# Nanobody replacements against a DUF5678 domain-containing protein

The target was a DUF5678 domain-containing protein from Pseudoxanthomas, possibly one domain of it.

Target sequence: MASLHTRNSDATAQIVDIDAELAYWKTRLNEDTFQVVGATVGDLERCLKIGYDAYLLHHRQEFDEIAPSLRDRLQRHCPDTPIGWYRAQPIMRAVWQRLKPATPAGHV

Starting nanobody, numbered sequentially: QLQLVESGGGLVQAGGSMRLSCAASRNDDIKWMGWHRQAPGKQRELVAKIINEFIVLADSVKGRFTISRDNTKNTVYLQMNSLKVEDTAVYYCAAGEFVFDPGYWGQGTQVTVSS

The two are predicted to dock like this:
Amino acid sequence: MASLHTRNSDATAQIVDIDAELAYWKTRLNEDTFQVVGATVGDLERCLKIGYDAYLLHHRQEFDEIAPSLRDRLQRHCPDTPIGWYRAQPIMRAVWQRLKPATPAGHV
Amino acid sequence: QLQLVESGGGLVQAGGSMRLSCAASRNDDIKWMGWHRQAPGKQRELVAKIINEFIVLADSVKGRFTISRDNTKNTVYLQMNSLKVEDTAVYYCAAGEFVFDPGYWGQGTQVTVSS
Repeated sequence: MASLHTRNSDATAQIVDIDAELAYWKTRLNEDTFQVVGATVGDLERCLKIGYDAYLLHHRQEFDEIAPSLRDRLQRHCPDTPIGWYRAQPIMRAVWQRLKPATPAGHV
Repeated sequence: QLQLVESGGGLVQAGGSMRLSCAASRNDDIKWMGWHRQAPGKQRELVAKIINEFIVLADSVKGRFTISRDNTKNTVYLQMNSLKVEDTAVYYCAAGEFVFDPGYWGQGTQVTVSS
């Protein structure tokens, strides 16, 4: 029964500094990914938070496996957002790319 | 209706330890559980959350507080060690489906750290 996964899950809880993460993205709002007509900083932050929720809850799956649920969450959580799914998806994917434990690069 | 029932709290000397518990009456719609606190004259702030294998901790409690969860009892625990006077606050259990949007709050329990 027990496997190498058990050793990894027993090692150390992963600490996430959410405030630092959101501050990181605020310095990047000028990037093309975040240039959405009509979107406020608040609209963008809600989108980022959905991406983080998804990662913390579902990080063992691939982003594309959970994308339909993220679309549903965007509609429920942000019904009046000017950020449609076409523009929201790359934002959420960028969050996942930043958080995913990459090989040696383990960075943004 | 989901209810969060806190226990623990009280008066403790600086340098001492205390353990808070919070039990949820149900576990549907709960993806995370955790603790916030509000000191007099300050805004409520995050202390700790636990979601799956992830722990979100405030910098001010890192190394001193430990959060754990017993999913069979829908209970979260906050072990507070090396307590300081500035840890004095009302501590609120919190839970929800979305990490950044607590859907449920406990009534709060007072923790007072005397020097």

All structures and changes in binding described here came from computation, not measurement.

## K to L at position 31, F to Y at position 98

In the starting nanobody, K31 of CDR1 rested on target L57, and F98 of CDR3 on target R73. Predicted affinity fell sharply when both were replaced, so the start remained the reference. The mutant could not be placed reliably, leaving the cause unclear.

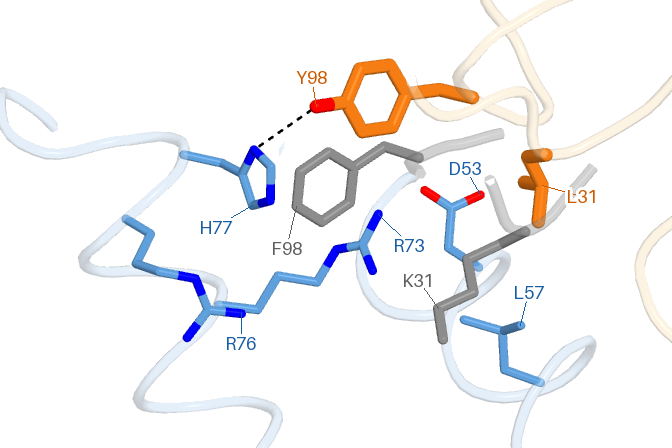
F to Y at position 98 and K to L at position 31 near target L57 and R73, with old side chains gray, new ones orange and target residues blue. In every panel, a dashed line is a polar contact in that particular model; only those that persist from model to model count as bonds in the text.

## F to H at position 54, V to Y at position 56

In CDR2, F54 sat among target Q14, V16, Y55, L56 and H59, while V56 touched target I18. This mutant greatly underperformed in silico and had no dependable binding mode. Histidine may have been too polar for that partly hydrophobic site, or tyrosine too bulky beside target I18.

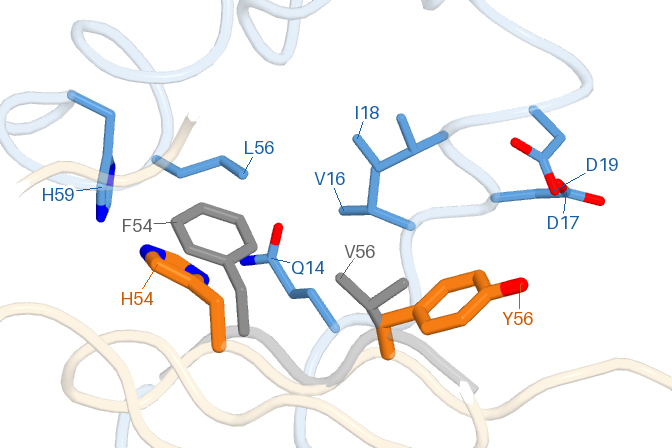
F to H at position 54 and V to Y at position 56, overlaid on the reference pose near target V16, I18 and L56.

## E to S at position 53, F to Q at position 100

Binder E53 made hydrogen bonds to target Q14 and H59 and a salt bridge to target R60. Binder F100 lay against target I18, K49 and Y52. Predicted affinity was lower for the mutant. Its placement was uncertain, but losing the charge pair or the aromatic surface could explain the decline.

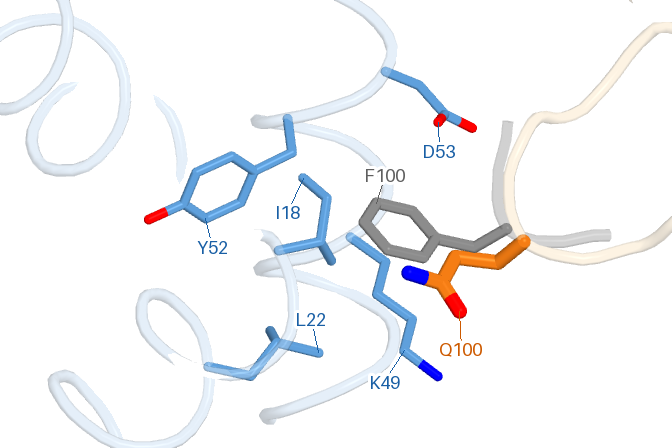
F to Q at position 100, overlaid on the reference pose near target I18, K49 and Y52.

## K to N at position 31, E to R at position 97, F to S at position 98

Binder K31 contacted target L57, which binder E97 only grazed, and binder F98 met target R73. Predicted affinity stayed about level, and the reference was kept. The new N31 and R97 behaved like their predecessors, while S98 found no lasting partner, suggesting that the ring at 98 was dispensable.

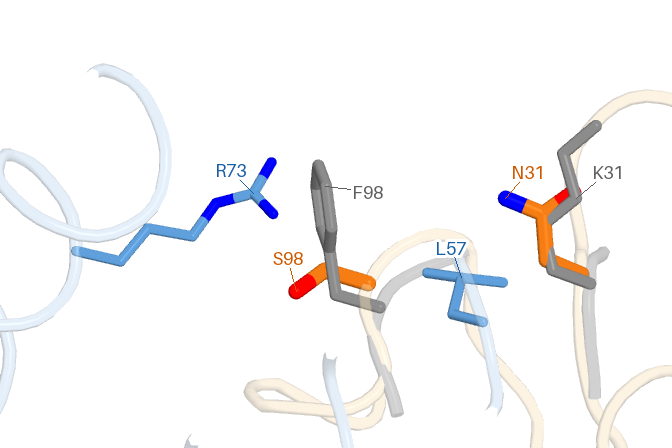
F to S at position 98 and K to N at position 31 near target L57 and R73, with the old binder overlaid on the new pose.

## V to I at position 56, D to E at position 101

Binder V56 touched target I18, and binder D101 touched target H77. Predicted affinity rose, and this mutant became the reference. I56 stayed against target I18, while E101 made no persistent contact. Isoleucine's extra carbon may have improved hydrophobic packing, though neither replacement was tried alone.

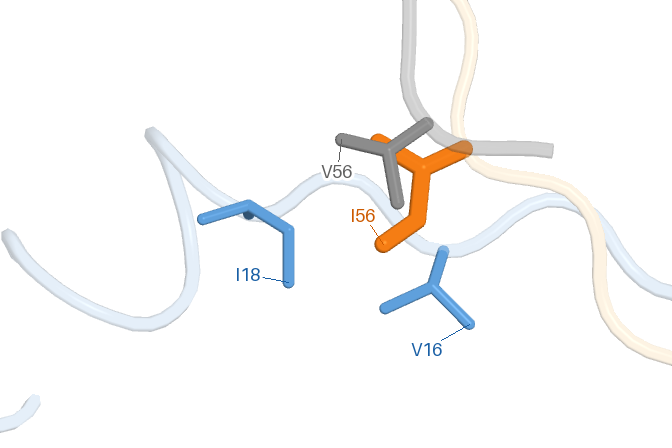
V to I at position 56 beside target V16 and I18.

## N to M at position 52, F to M at position 54, F to L at position 100

Binder N52 hydrogen-bonded to the backbone of target L56 and L57. Binder F54 occupied its site around target V16 and Y55, and F100 met target I18, K49, Y52 and L56. The combination was computed to be highly unfavorable. No credible complex emerged, plausibly because a hydrogen-bonding amide and two well-packed rings disappeared together.

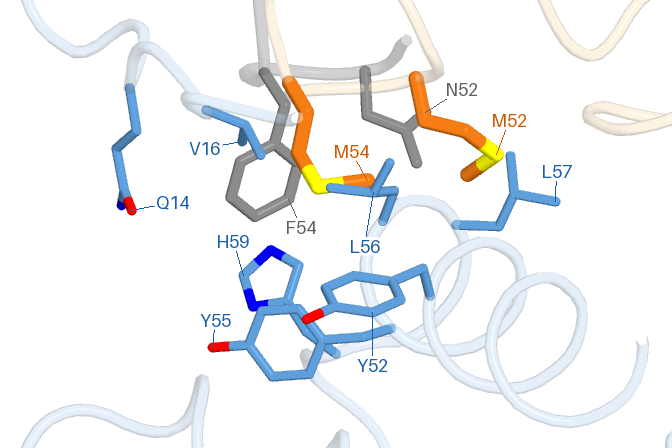
F to M at position 54 and N to M at position 52, overlaid on the reference pose near target Y55, L56 and L57.

## K to I at position 31, N to Y at position 52, I to V at position 55

Binder K31 leaned on target L57, and N52 bonded to the target backbone there. Binder I55 touched target A13 and paired, backbone to backbone, with target Q14 and V16. Predicted affinity was far lower, and the mutant's position was unresolved. Valine could in principle keep backbone pairing, so a bulky tyrosine in place of asparagine was a likelier, though unproven, cause.

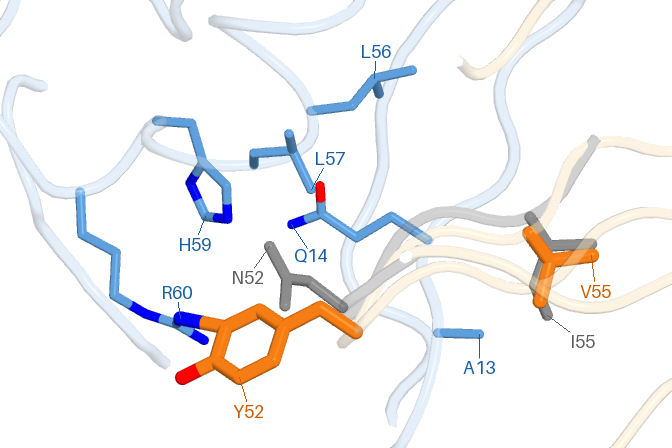
I to V at position 55 and N to Y at position 52 near target A13, Q14, L56 and L57.

## K to N at position 31, G to D at position 103

Binder K31 touched target L57, whereas G103 in CDR3 had no regular partner. The pair was computed to be roughly neutral and was not carried forward. N31 preserved the contact and D103 gained none, consistent with an essentially unchanged interface.

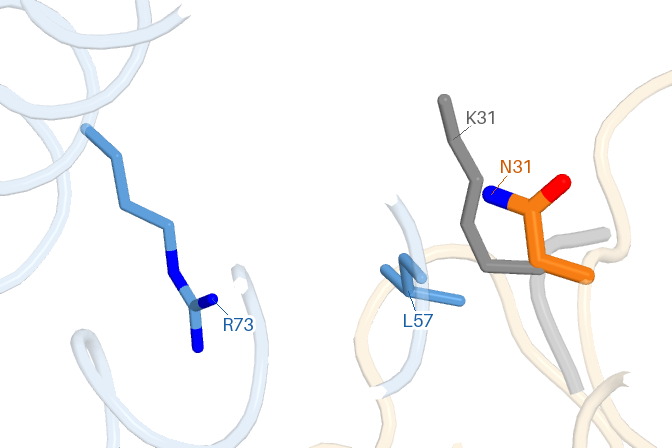
K to N at position 31 near target L57 and R73.

## I to V at position 51, E to Y at position 53, F to I at position 54

Binder I51 covered target L56 and L57, E53 engaged target Q14, H59 and R60, and F54 filled the adjacent site. The mutant underperformed the reference in silico by a wide margin.

The shorter V51 reached only target L56. Binder Y53 kept the backbone bond to target Q14, bonded to target N8 and lay against target R60, but lost the salt bridge and the bond to target H59. I54 kept the same neighbors as the ring it replaced. In CDR3, F98 moved from target H77 to target L57, and V99 stopped packing against target D53. Lost polar pairing and thinner packing probably outweighed the new contacts.

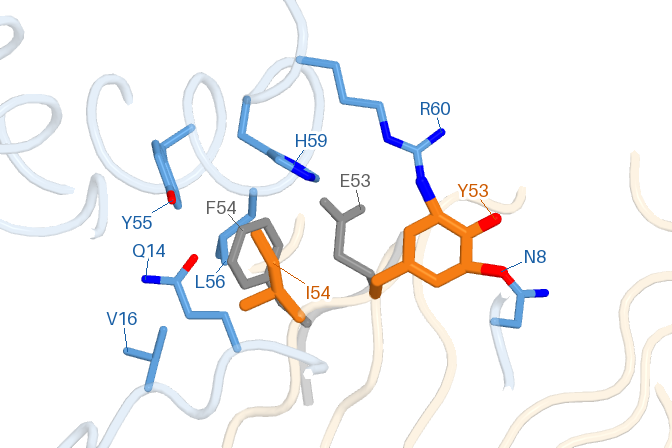
E to Y at position 53 and F to I at position 54 near target N8, Q14, H59 and R60.

## I to M at position 51, F to S at position 98, V to I at position 99

Binder I51 contacted target L56 and L57, and F98 rested on target H77. Binder V99 touched target D53 and L56, bonding to the aspartate through its own backbone. These replacements were computed to be favorable and all entered the reference.

The nanobody shifted on the target. M51 kept both leucine contacts, S98 hydrogen-bonded to target D53, and I99 retained its backbone bond while meeting target I18 and L56. Binder F100 also reached target L22. The added bond and wider hydrophobic contact may have worked together, since serine at 98 had made no such bond in the earlier mutant.

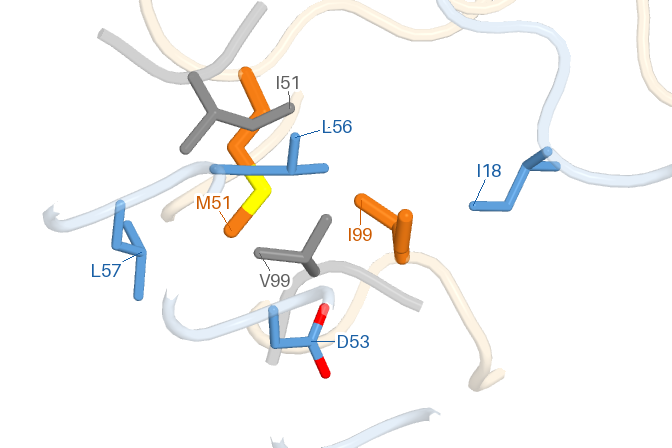
V to I at position 99 and I to M at position 51 near target I18, D53, L56 and L57.

## L to D at position 57, S to T at position 98, F to L at position 100

The binder's own L57 brushed target I15, S98 bonded to target D53, and F100 spanned target I18, L22, K49, Y52 and D53. Predicted affinity fell steeply, with no trustworthy complex to inspect. Leucine may have underfilled the ring's site, although the other replacements could have contributed.

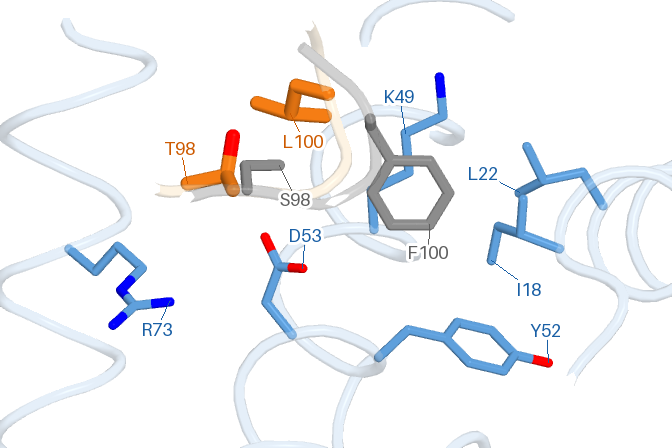
F to L at position 100 and S to T at position 98 near target I18, L22, Y52 and D53.

## F to L at position 54, I to L at position 55

Binder F54 nestled among target Q14, V16, Y55, L56 and H59, beside the backbone pairing of I55 with target Q14 and V16. The two leucines were computed to be strongly unfavorable. No reliable placement resulted, suggesting that this segment needed a particular shape as well as hydrophobicity.

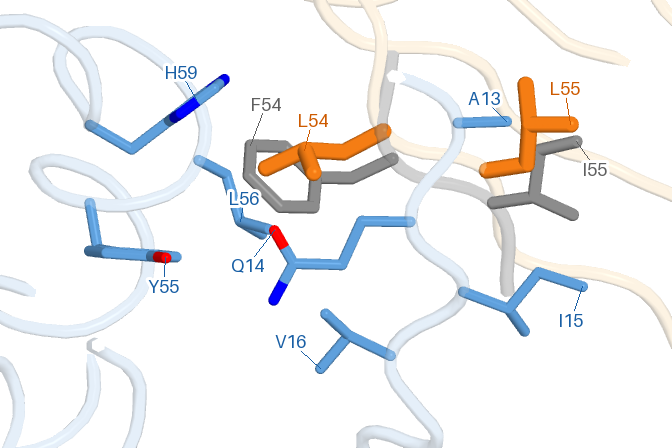
F to L at position 54 and I to L at position 55 near target A13, Q14, V16 and Y55.

## N to Y at position 52, I to E at position 56, I to H at position 99

Binder N52 bonded to the target backbone, while I56 and I99 both met target I18. This mutant had much lower predicted affinity and no well-defined binding mode. Charged or polar groups probably suited the hydrophobic patch poorly, and the amide at 52 was again missing.

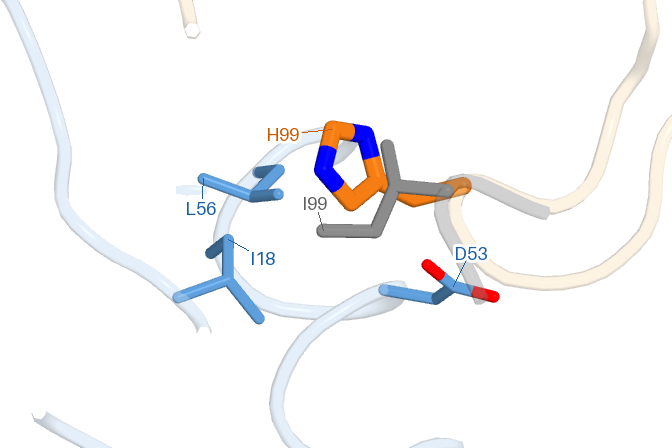
I to H at position 99 near target I18, D53 and L56.

## N to L at position 52, S to R at position 98, F to D at position 100

Binder N52 and S98 supplied hydrogen bonds to the target backbone and target D53 respectively, and F100 covered the patch around target I18. In silico, the mutant underperformed severely. Its geometry was uncertain, but leucine cannot make side-chain hydrogen bonds, and aspartate would bring negative charge near target D53.

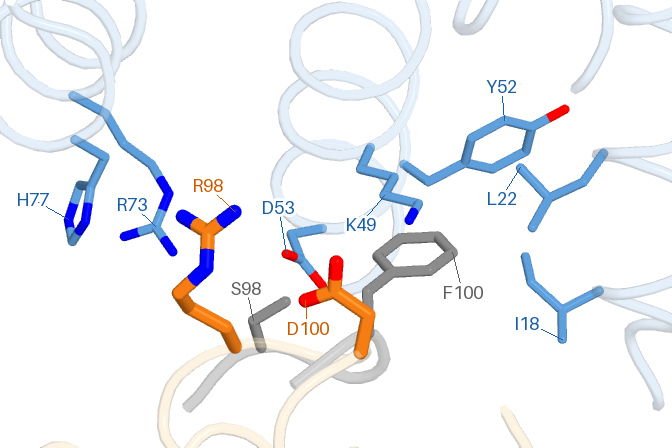
F to D at position 100 and S to R at position 98, overlaid on the reference pose near target I18, D53 and R73.

## K to N at position 31, P to A at position 102, G to D at position 103

Binder K31 lay on target L57, while P102 and G103 had no stable target contacts. The mutant outperformed the reference in silico and took its place. N31 still touched target L57, A102 and D103 gained no partners, and binder I99 lost contact with target I18.

These contacts did not explain the gain. Removing proline may have relaxed CDR3, since the other two replacements had been neutral together, but that comparison used an earlier reference.

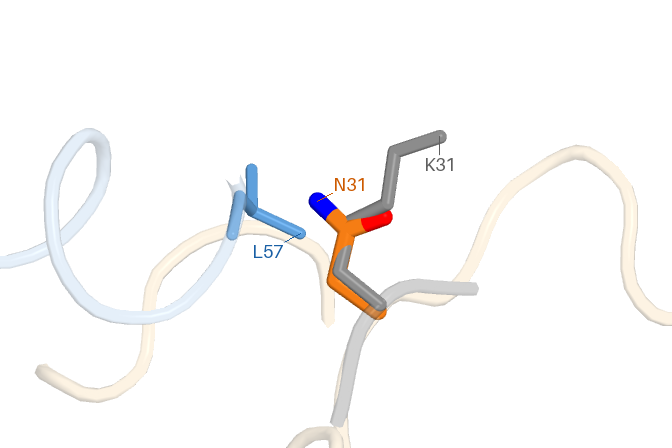
K to N at position 31 beside target L57.

## M to W at position 51, N to V at position 52, E to S at position 53

Binder M51 and N52 engaged target L56 and L57, and E53 held target Q14, H59 and R60. Predicted affinity fell far below that of the reference, and no convincing arrangement was found. Tryptophan may have crowded the leucines, while the other replacements removed the amide and the charge used for polar pairing.

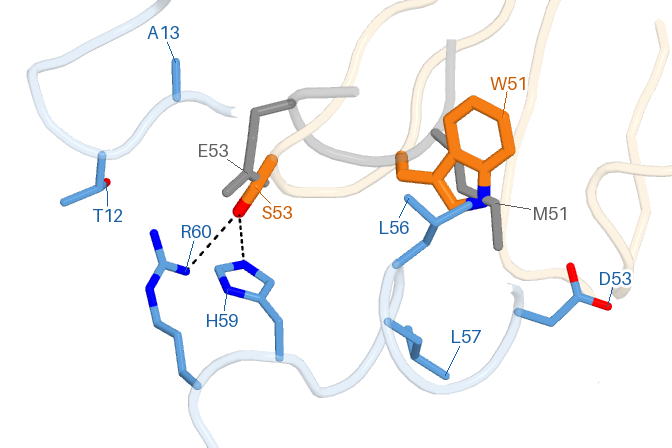
E to S at position 53 and M to W at position 51 near target L56, L57, H59 and R60.

## I to V at position 56, E to K at position 97, S to Y at position 98

Binder I56 touched target I18, E97 had no consistent partner, and S98 bonded to target D53. This set was computed to be very unfavorable. V56 still reached target I18, and K97 stayed unengaged. Y98 lay against target D53, R73 and H77 without the hydrogen bond, and binder F100 lost contact with target D53. The missing bond and the smaller side chain at 56 may both have mattered.

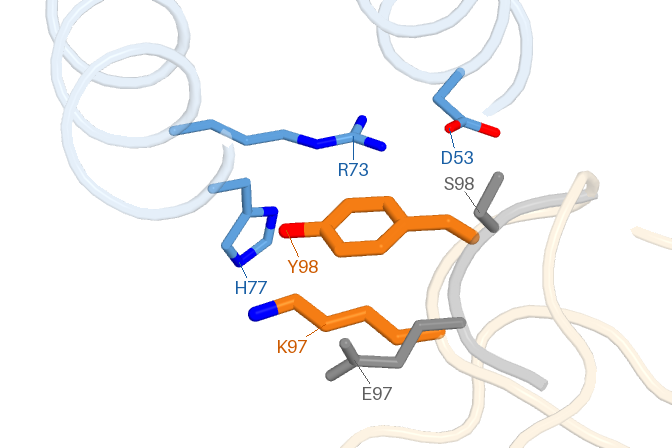
S to Y at position 98 and E to K at position 97 near target D53, R73 and H77.

## The final design and the target's preferences

The best design overall had far higher predicted affinity than the start and a confidently modelled interface. It carried the new residues N31, M51, I56, S98, I99, E101, A102 and D103.

Final sequence: QLQLVESGGGLVQAGGSMRLSCAASRNDDINWMGWHRQAPGKQRELVAKIMNEFIILADSVKGRFTISRDNTKNTVYLQMNSLKVEDTAVYYCAAGESIFEADYWGQGTQVTVSS

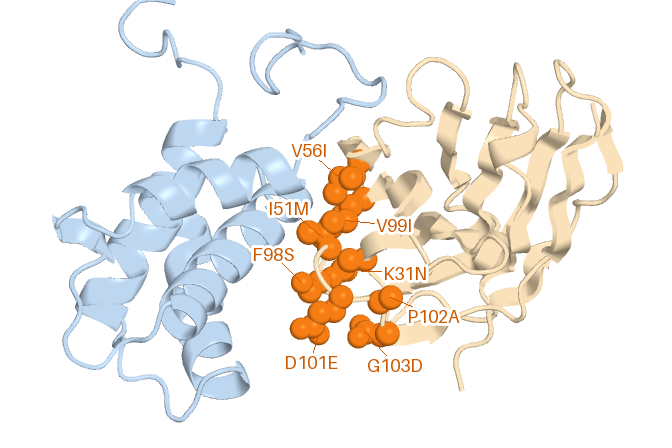
The final complex, with the target pale blue, the binder pale orange and side chains differing from the start as orange spheres.

The predictions favored an interface carried by CDR2 and CDR3, though every preference was inferred from combined replacements. In CDR2, they favored asparagine at 52 for the target backbone, glutamate at 53 for target H59 and R60, phenylalanine at 54, and isoleucine at 55 pairing with target Q14 and V16. Hydrophobic methionine at 51 and isoleucine at 56 flanked this core.

In CDR3, they favored a small hydrogen-bonding serine at 98 facing target D53, isoleucine at 99 against target L56, and phenylalanine at 100 against target I18, L22 and Y52. Binder positions 31 and 101 to 103 had room for change. The predictions argued against losing either ring at 54 or 100, removing the polar groups at 52 and 53, or placing charge against the hydrophobic patch around target I18.